Antibody Fv variants against a Diphyllobothriidae bromo domain-containing protein

Target, a bromo domain-containing protein from Diphyllobothriidae: MNDSVSSLAARLRPVLEAVKAHKLAGPFLRPVTAAEAPGYFSLIVFPIDLRTMTERLKNRYYVQKELFIADMRRMFHNCRTYNLPESDLYKNVSTIETFFIRKMKEAGLWDG

Starting Fv, with heavy chain (HC) and light chain (LC) each numbered sequentially: VH: EVQLVESGGGLVQPGGSLRLSCAASGFTISDSGMSWVRQAPGKGLEWVSVIWSYGDTYYADSVKGRFTISRHNSKNTLYLQMNSLRAEDTAVYYCARLDENGLVWGQGTTVTVSS VL: DIVMTQSPSFLSASVGDRVTITCRASQGIYSFQLAWYQQKPGKAPKLLIYAASKLASGVPSRFSGSGSGTEFTLTISSLQPEDFATYYCQQKNYGSPITFGQGTKLEIK

The predicted pose of the binder on its target:
Amino acid sequence: MNDSVSSLAARLRPVLEAVKAHKLAGPFLRPVTAAEAPGYFSLIVFPIDLRTMTERLKNRYYVQKELFIADMRRMFHNCRTYNLPESDLYKNVSTIETFFIRKMKEAGLWDG
Amino acid sequence: EVQLVESGGGLVQPGGSLRLSCAASGFTISDSGMSWVRQAPGKGLEWVSVIWSYGDTYYADSVKGRFTISRHNSKNTLYLQMNSLRAEDTAVYYCARLDENGLVWGQGTTVTVSS
Amino acid sequence: DIVMTQSPSFLSASVGDRVTITCRASQGIYSFQLAWYQQKPGKAPKLLIYAASKLASGVPSRFSGSGSGTEFTLTISSLQPEDFATYYCQQKNYGSPITFGQGTKLEIK
């Protein structure tokens, strides 16, 4: 196993766990289903969620931090694409995004 | 086959409490959003509460602070705890599962709040 | 919360008539968030239309839905005796409260 990938995973894990523990993270903890989100798969081509990211982290998919950031940004983008701007979830995702960026900066993993 | 069976309705005095139950079969209750909807005699449908699959809950302003939605996952059962009941809470209460195409409804249970 | 307003609240019509019921949302919604229900006395509501325009299973083709954004319509092209009921529009947005229109009671003239 590549030690640099394992070292990156160890640095990313606290960030991912902090996002998952966020009080507003509930809608992102599991894959979105059509039952709860009508028409979701008509609008969202590449779904992603925190459970899938947890499995990717465990499986060493994140060989670079940019892959982790891309998945997290895709999760936020999907939320803003599906939900209308006035919705609570659209507003809440901005709070989670700010929190995520702060945690990445604290971990020394954010370039700007 | 999805089934929702409400129970626990009855006659109760103002200020009293009542707990409604909704036994679910044909799906796992924690995998879906679940809702209570009520209908006062001769009136329209009024949404009461929802619990999303991830556990977050929402309430109509008319019941906020008095009603609590919850579920017991191993019993596959949804609950509505109703406290500080008022005459205007008199209604048929429907359990509903959130589905891709709309709501899947139970048969309803009647709550009457009267002195 | 998204307020759903139906018009008319009450409609009197004859068998064979064409009727149209309107539902207005207080803010724009996606069509797939909008459903229509039929309710007869003493019964739970029955899904008629989902995604604003798609017929639910077993619903006769005389029912149709249309609209987008803030305005949606339910149309019954030729009323049948079994269509005298109350009709509700409903919106559902993931992670938010659910809301119904106040209903439209359709009675025989």
């Amino acid at each position: 196993m590549n030690d640099s990938v394992s070292s990156l995973a160890a640095r990313l894990r606290p960030v991912l766990e902090a996002v998952k523990a966020h009080k507003l993270a509930g809608p992102f903890l599991r894959p979105v289903t059509a039952a709860e989100a009508p028409g979701y798969f008509s609008l969202i081509v590449f779904p992603i969620d925190l459970r899938t990211m947890t499995e990717r982290l465990k499986n060493r998919y994140y060989v670079q931090k940019e892959l982790f950031i891309a998945d997290m940004r895709r999760m936020f983008h999907n939320c803003r694409t599906y939900n209308l701007p006035e919705s609570d979830l659209y507003k809440n995702v901005s709070t989670i995004e700010t929190f995520f960026i702060r945690k990445m900066k604290e971990a020394g993993l954010w370039d700007g | 086959e999805v089934q929702l069976v409400e129970s626990g309705g009855g006659l109760v005095q103002p200020g009293g409490s009542l707990r409604l139950s909704c036994a679910a079969s044909g799906f796992t209750i924690s995998d879906s959003g679940m809702s209570w909807v009520r209908q006062a005699p001769g009136k329209g449908l009024e949404w009461v509460s929802v619990i999303w699959s991830y556990g977050d809950t929402y309430y109509a302003d008319s019941v906020k602070g008095r009603f609590t939605i919850s579920r017991h996952n191993s019993k596959n059962t949804l609950y509505l705890q109703m406290n500080s009941l008022r005459a205007e809470d008199t209604a048929v209460y429907y359990c509903a599962r959130l589905d891709e195409n709309g709501l899947v409804w139970g048969q309803g249970t009647t709550v009457t709040v009267s002195s | 919360d998204i307020v759903m307003t139906q018009s008319p609240s009450f409609l009197s019509a004859s068998v064979g008539d064409r009727v149209t019921i309107t539902c207005r949302a207080s803010q724009g919604i996606y069509s797939f968030q909008l459903a229509w229900y039929q309710q007869k006395p003493g019964k739970a509501p029955k899904l008629l239309i989902y995604a604003a325009s798609k017929l639910a299973s077993g619903v006769p083709s005389r029912f149709s839905g249309s609209g987008s954004g803030t305005e949606f319509t339910l149309t019954i092209s030729s009323l049948q005796p079994e269509d005298f009921a109350t009709y509700y529009c409903q919106q559902k947005n993931y992670g938010s409260p659910i809301t119904f229109g106040q209903g439209t009671k359709l009675e025989i003239k």

All structures and binding changes are computational predictions, not measurements.

1. HC G33R replaces a CDR-H1 glycine whose backbone hydrogen-bonds to target E36. Against the starting design, its predicted binding is judged far worse. The variant has no reliable bound pose, probably because a long arginine cannot fit where the backbone approaches the target so closely. The starting design remains the running best.

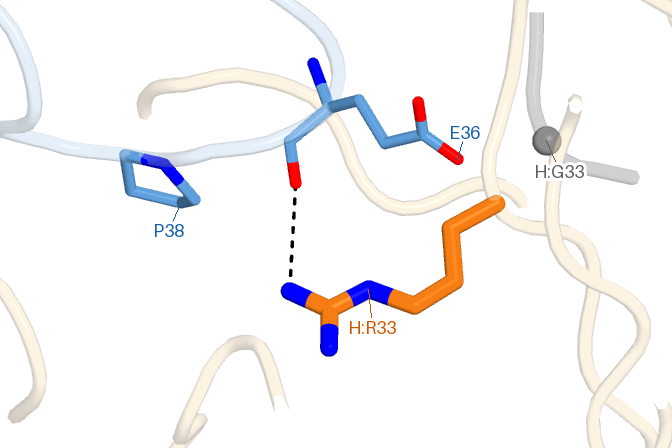
HC G33R near target E36 and P38, with the old residue in gray, the new one in orange and target residues in blue. Throughout, dashed lines are the polar contacts of just the one model drawn; the text counts only contacts that most of the models share.

2. HC Y54E and HC D99E alter a CDR-H2 tyrosine resting on target G26 and P27 and a CDR-H3 aspartate grazing target A35. The variant is predicted to be a far weaker binder and is dropped. No dependable pose emerges. Replacing a ring with a charge may cost the proline contact, although neither change is tested alone.

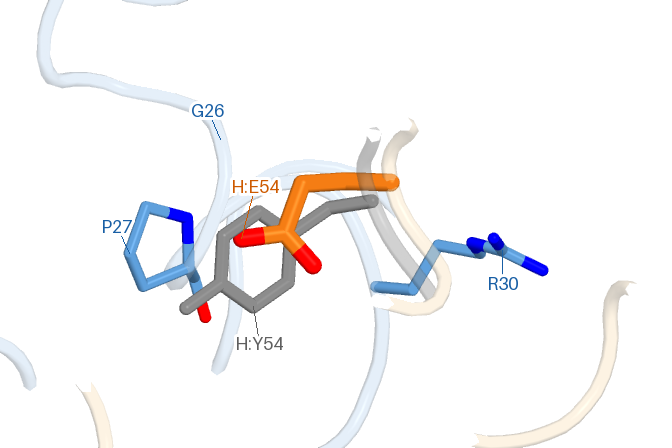
HC Y54E, overlaid on the earlier design's pose, with target G26, P27 and R30.

3. HC S53Y replaces a CDR-H2 serine that hydrogen-bonds to target R30 and E36 through its backbone, and to E36 through its hydroxyl. Predicted binding deteriorates sharply, and the serine stays. The Fv cannot be placed with confidence, which suggests that this polar site has no room for a ring.

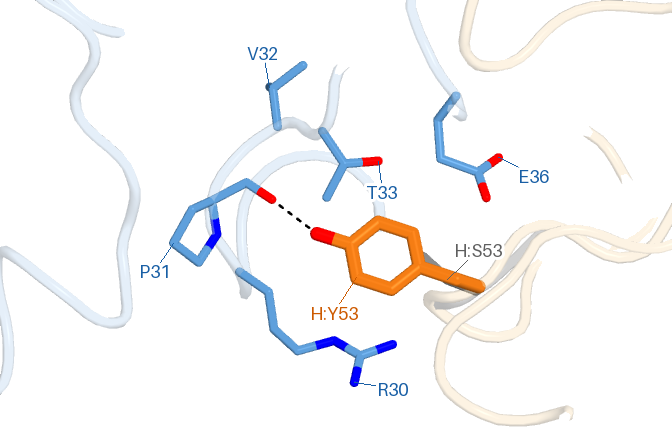
HC S53Y with target R30, P31, V32, T33 and E36.

4. HC S53T adds a methyl group to the same serine, the partner of target R30 and E36. Its computed binding is judged far worse than that of the running best, and it is discarded. The pose is again uncertain. A hydroxyl alone is evidently insufficient, and branching next to the backbone may disturb the hydrogen-bond geometry.

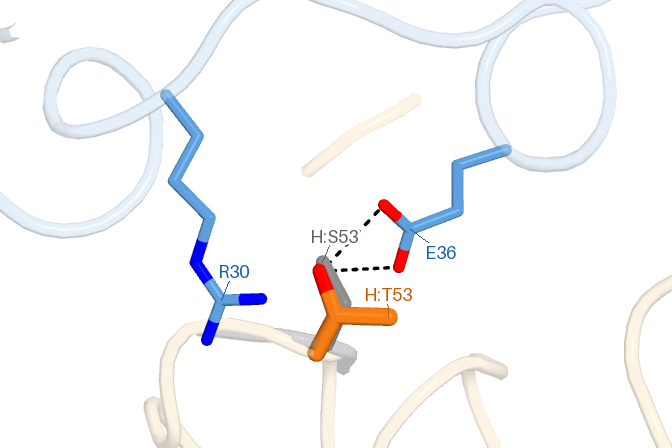
HC S53T beside target R30 and E36.

5. HC E100D shortens a CDR-H3 glutamate that lies against target A34. The variant is predicted to be about equally effective and is not adopted. Aspartate keeps the A34 contact and adds a hydrogen bond to the target A35 backbone, whose benefit may be offset by the cost of shedding water.

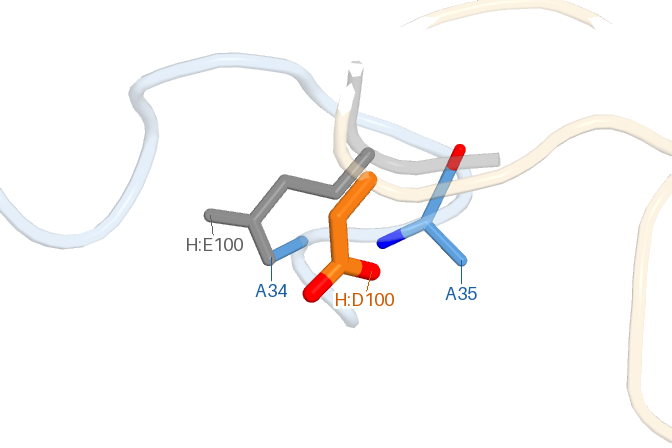
HC E100D with target A34 and A35.

6. HC D99F puts an aromatic ring in place of the aspartate that grazes target A35. Modelled binding deteriorates, so the aspartate is retained. Phenylalanine makes no closer contact. Elsewhere, LC N93 gains a hydrogen bond to target Y82 while LC I29 leaves target L84, suggesting an indirect effect on how the loops sit.

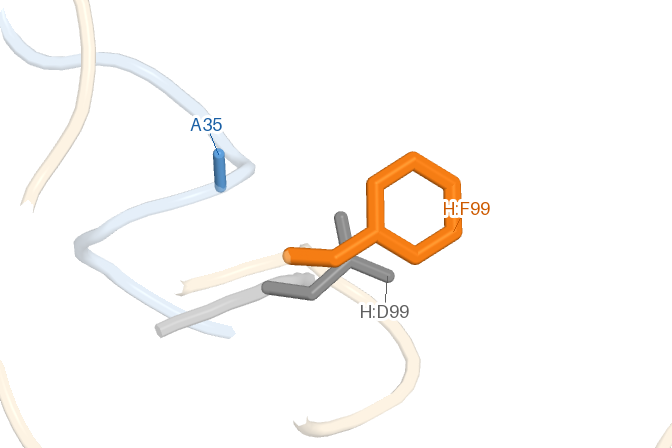
HC D99F near target A35.

7. LC K92R changes a CDR-L3 lysine that hydrogen-bonds to the target A35 backbone and rests on target P38. Its predicted binding is judged far better, and it becomes the running best. Arginine keeps both contacts, and neighboring LC N93 now lies against target Y82 and hydrogen-bonds to it. The flat guanidinium group may fit the proline and backbone better while steadying the loop.

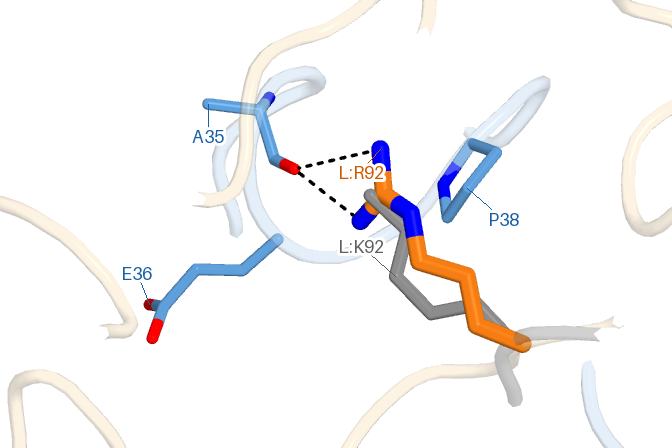
LC K92R with target A35, E36 and P38.

8. HC Y54H and HC L98H replace the tyrosine on target G26 and P27 and a CDR-H3 leucine at the edge of target A35. The variant is a weaker binder in the model and is set aside. Both histidines keep the old contacts, and the LC G95 backbone gains hydrogen bonds to target N83 and D88. However, LC N93 loses target Y82, and LC Y94 loses its bond to the target P27 backbone. This CDR-L3 rearrangement may explain the decline, but cannot be assigned to either change.

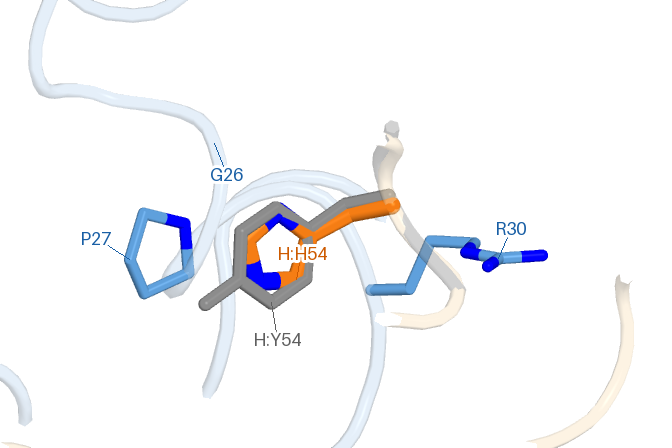
HC Y54H with target G26, P27 and R30.

9. HC Y54S removes the ring that covers target G26 and P27. Predicted binding deteriorates greatly, and the running best stands. Serine only brushes G26, which HC D56 now contacts. LC N93 also loses its hydrogen bond to target Y82, and LC Y94 its contact with target V32. The patch appears to need a broad side chain.

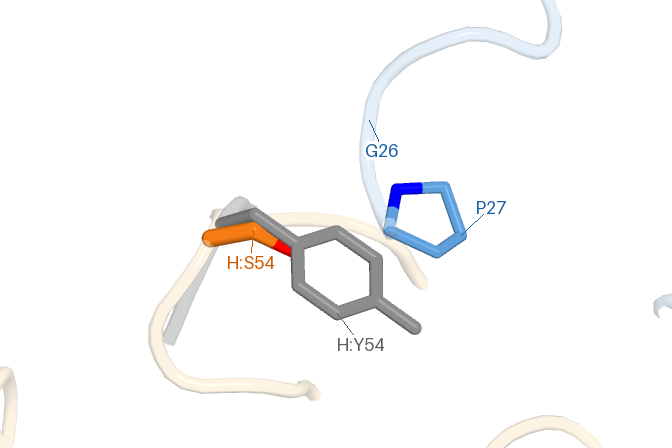
HC Y54S beside target G26 and P27.

10. HC Y54W enlarges the ring over target G26 and P27. Its computed binding is judged better, and it joins LC K92R in the running best. Tryptophan covers the same pair, probably with more surface against the exposed glycine and the proline ring. HC Y58 also gains a hydrogen bond to target D88, while LC Y94 trades packing against target P27 for target Y82.

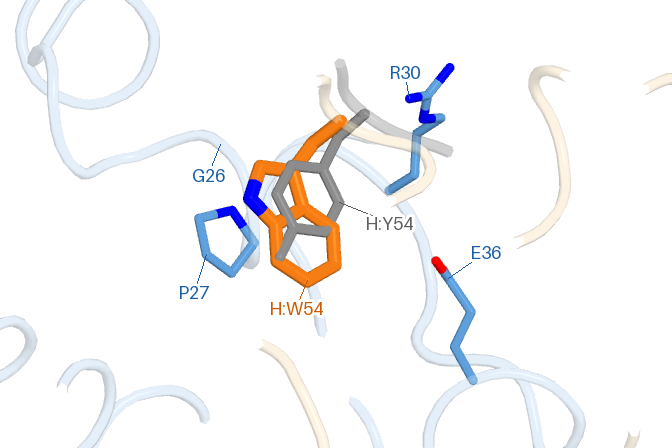
HC Y54W with target G26, P27, R30 and E36.

11. HC S32A removes the hydroxyl from a CDR-H1 serine in marginal contact with target E36. The variant is expected to bind about as well as the running best and is not kept. Alanine is just as peripheral, so the hydroxyl seems to contribute little.

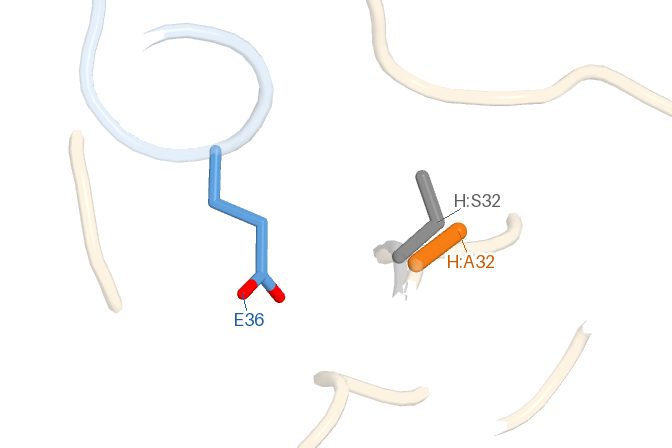
HC S32A near target E36.

12. HC W54Y and LC G95A restore tyrosine over target G26 and P27 and add a methyl to a CDR-L3 glycine that skims target L89. Predicted binding holds steady, leaving the running best unchanged. HC Y54 covers the same patch, and LC A95 and Y94 both settle against target P27. The HC Y58 bond to target D88 and the LC Y94 contact with target Y82 disappear. Given variant 10, the alanine may be compensating for the smaller ring.

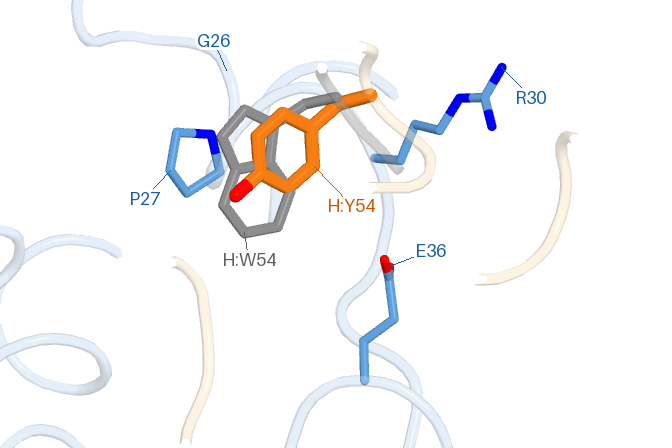
HC W54Y with target G26, P27, R30 and E36.

13. HC Y58N and HC N101P replace a CDR-H2 tyrosine hydrogen-bonded to target D88 and a CDR-H3 asparagine with no stable target contact. Predicted binding is judged better, and both changes enter the running best. Neither new residue touches the target consistently, but the HC S30 backbone gains a hydrogen bond to target R30, and LC Y94 again rests on target P27. Proline may stiffen CDR-H3, although the contacts do not reveal which change helps.

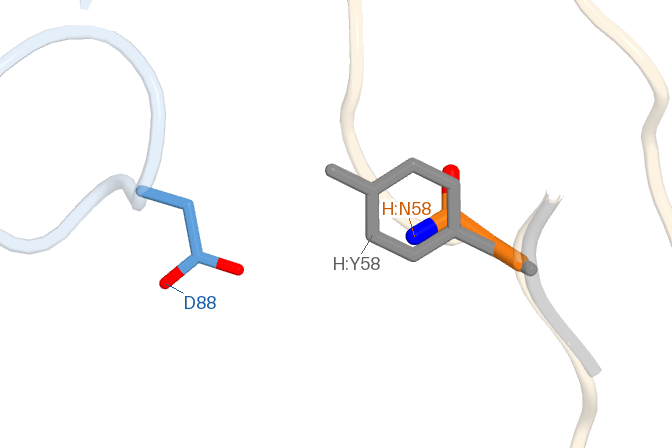
HC Y58N near target D88.

14. LC Y94T replaces a CDR-L3 tyrosine that hydrogen-bonds to the target P27 backbone and contacts target P27, V32, E36, A37, Y82 and L89. The variant is predicted to be about equally effective and is not carried forward. Threonine retains A37 and Y82, and its backbone bonds to that of target E36, which may make up for the lost ring.

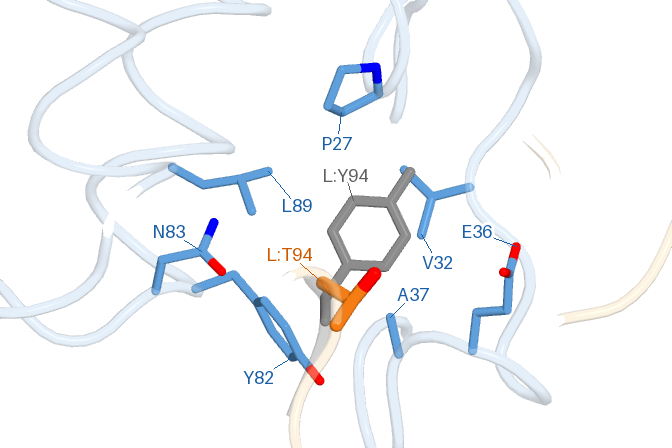
LC Y94T among target P27, V32, E36, A37, Y82 and L89.

15. LC Y30R and LC R92Y change a CDR-L1 tyrosine on target L84 and the T81 backbone, and the arginine on target P38 and the A35 backbone. Computed binding deteriorates, and neither change is kept. Both new residues preserve these contacts, and LC R30 adds target L43, so the contacts do not explain the result. Variant 7 makes the loss of LC R92 a plausible but unproven cause.

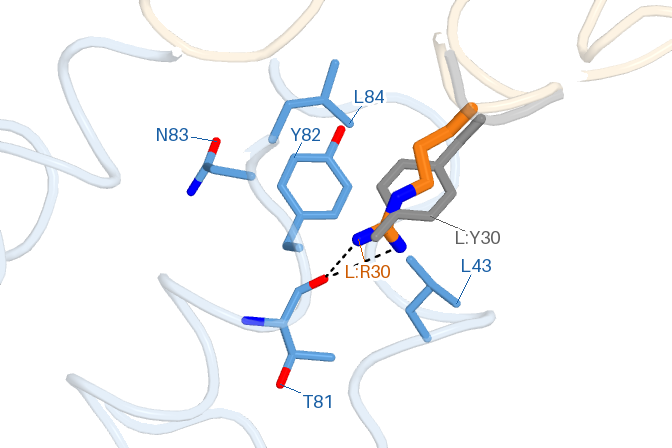
LC Y30R with target L43, T81, Y82, N83 and L84.

16. LC Y94A cuts back the tyrosine that spans target P27, V32, E36, A37, Y82 and L89. Its modelled binding is judged roughly equivalent, and the tyrosine stays. Alanine touches A37 and makes the same backbone bond to E36 as threonine, while HC S30 loses its bond to target R30. The ring appears dispensable despite its extensive contacts.

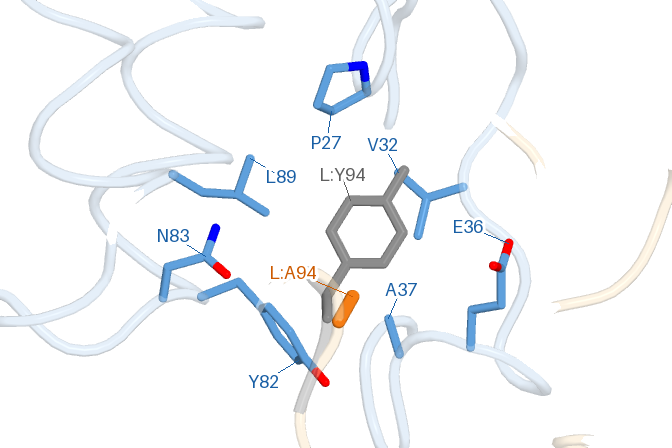
LC Y94A among target P27, V32, E36, A37, Y82 and L89.

17. HC S53N puts an amide in place of the serine bonded to target R30 and E36. The variant is a weaker predicted binder and is dropped. Asparagine lies against E36 and maintains backbone and side-chain bonds to it, but the backbone bond to R30 is lost. Together with variants 3 and 4, this suggests that larger side chains prevent the loop from engaging both residues at once.

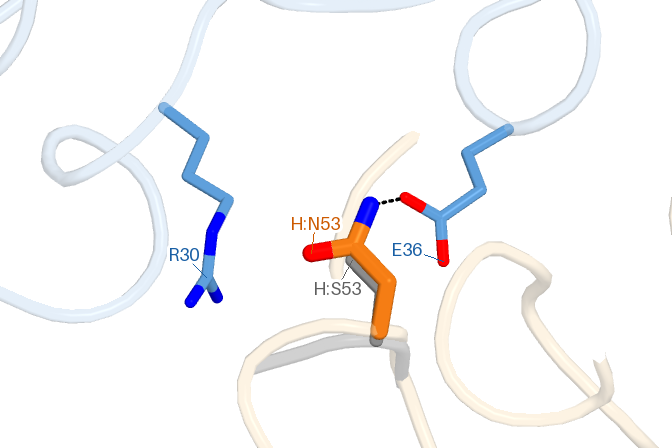
HC S53N beside target R30 and E36.

The overall best is variant 13, which carries LC K92R with HC Y54W, Y58N and N101P. It has a confidently modelled interface and is predicted to bind far better than the starting design.

Final sequence: VH: EVQLVESGGGLVQPGGSLRLSCAASGFTISDSGMSWVRQAPGKGLEWVSVIWSWGDTNYADSVKGRFTISRHNSKNTLYLQMNSLRAEDTAVYYCARLDEPGLVWGQGTTVTVSS VL: DIVMTQSPSFLSASVGDRVTITCRASQGIYSFQLAWYQQKPGKAPKLLIYAASKLASGVPSRFSGSGSGTEFTLTISSLQPEDFATYYCQQRNYGSPITFGQGTKLEIK

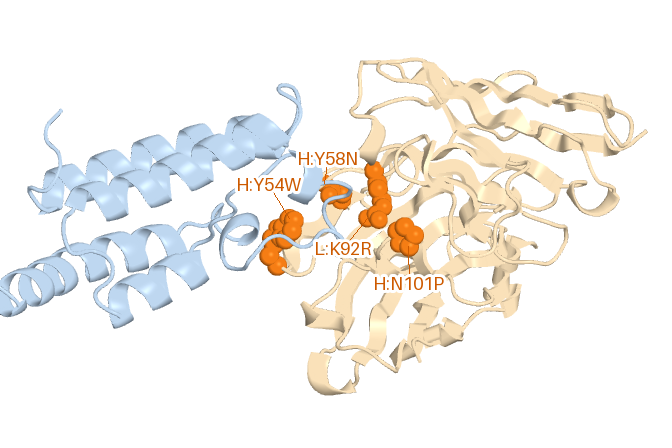
The final complex, with the target in pale blue, the binder in pale orange and side chains that differ from the start as orange spheres.

The predictions favor a close polar fit around target R30 and E36. HC D31 forms a salt bridge with R30, HC W52 lies against E36, and HC G33 and S53 supply hydrogen bonds. These last two are best left small, since every larger replacement tried weakens predicted binding. Target G26 and P27 favor a broad aromatic at HC 54, with tryptophan ahead of tyrosine and serine far behind.

On the light chain, the predictions favor arginine at LC 92 against target A35 and P38, with LC N93 engaging target Y82. Aromatic LC Y30 and F32 cover target L84 and the P38, G39 and L43 surface, respectively, though neither is tested alone. Away from direct contact, HC N58 and P101 are supported only as a pair.

Predicted binding tolerates alanine at HC 32, aspartate at HC 100, and threonine or alanine at LC 94, so extensive contact need not make a side chain essential. The predictions argue against added bulk at HC 33 or 53, loss of the ring at HC 54, phenylalanine at HC 99, the paired histidines at HC 54 and 98, and the combination of LC Y30R and R92Y.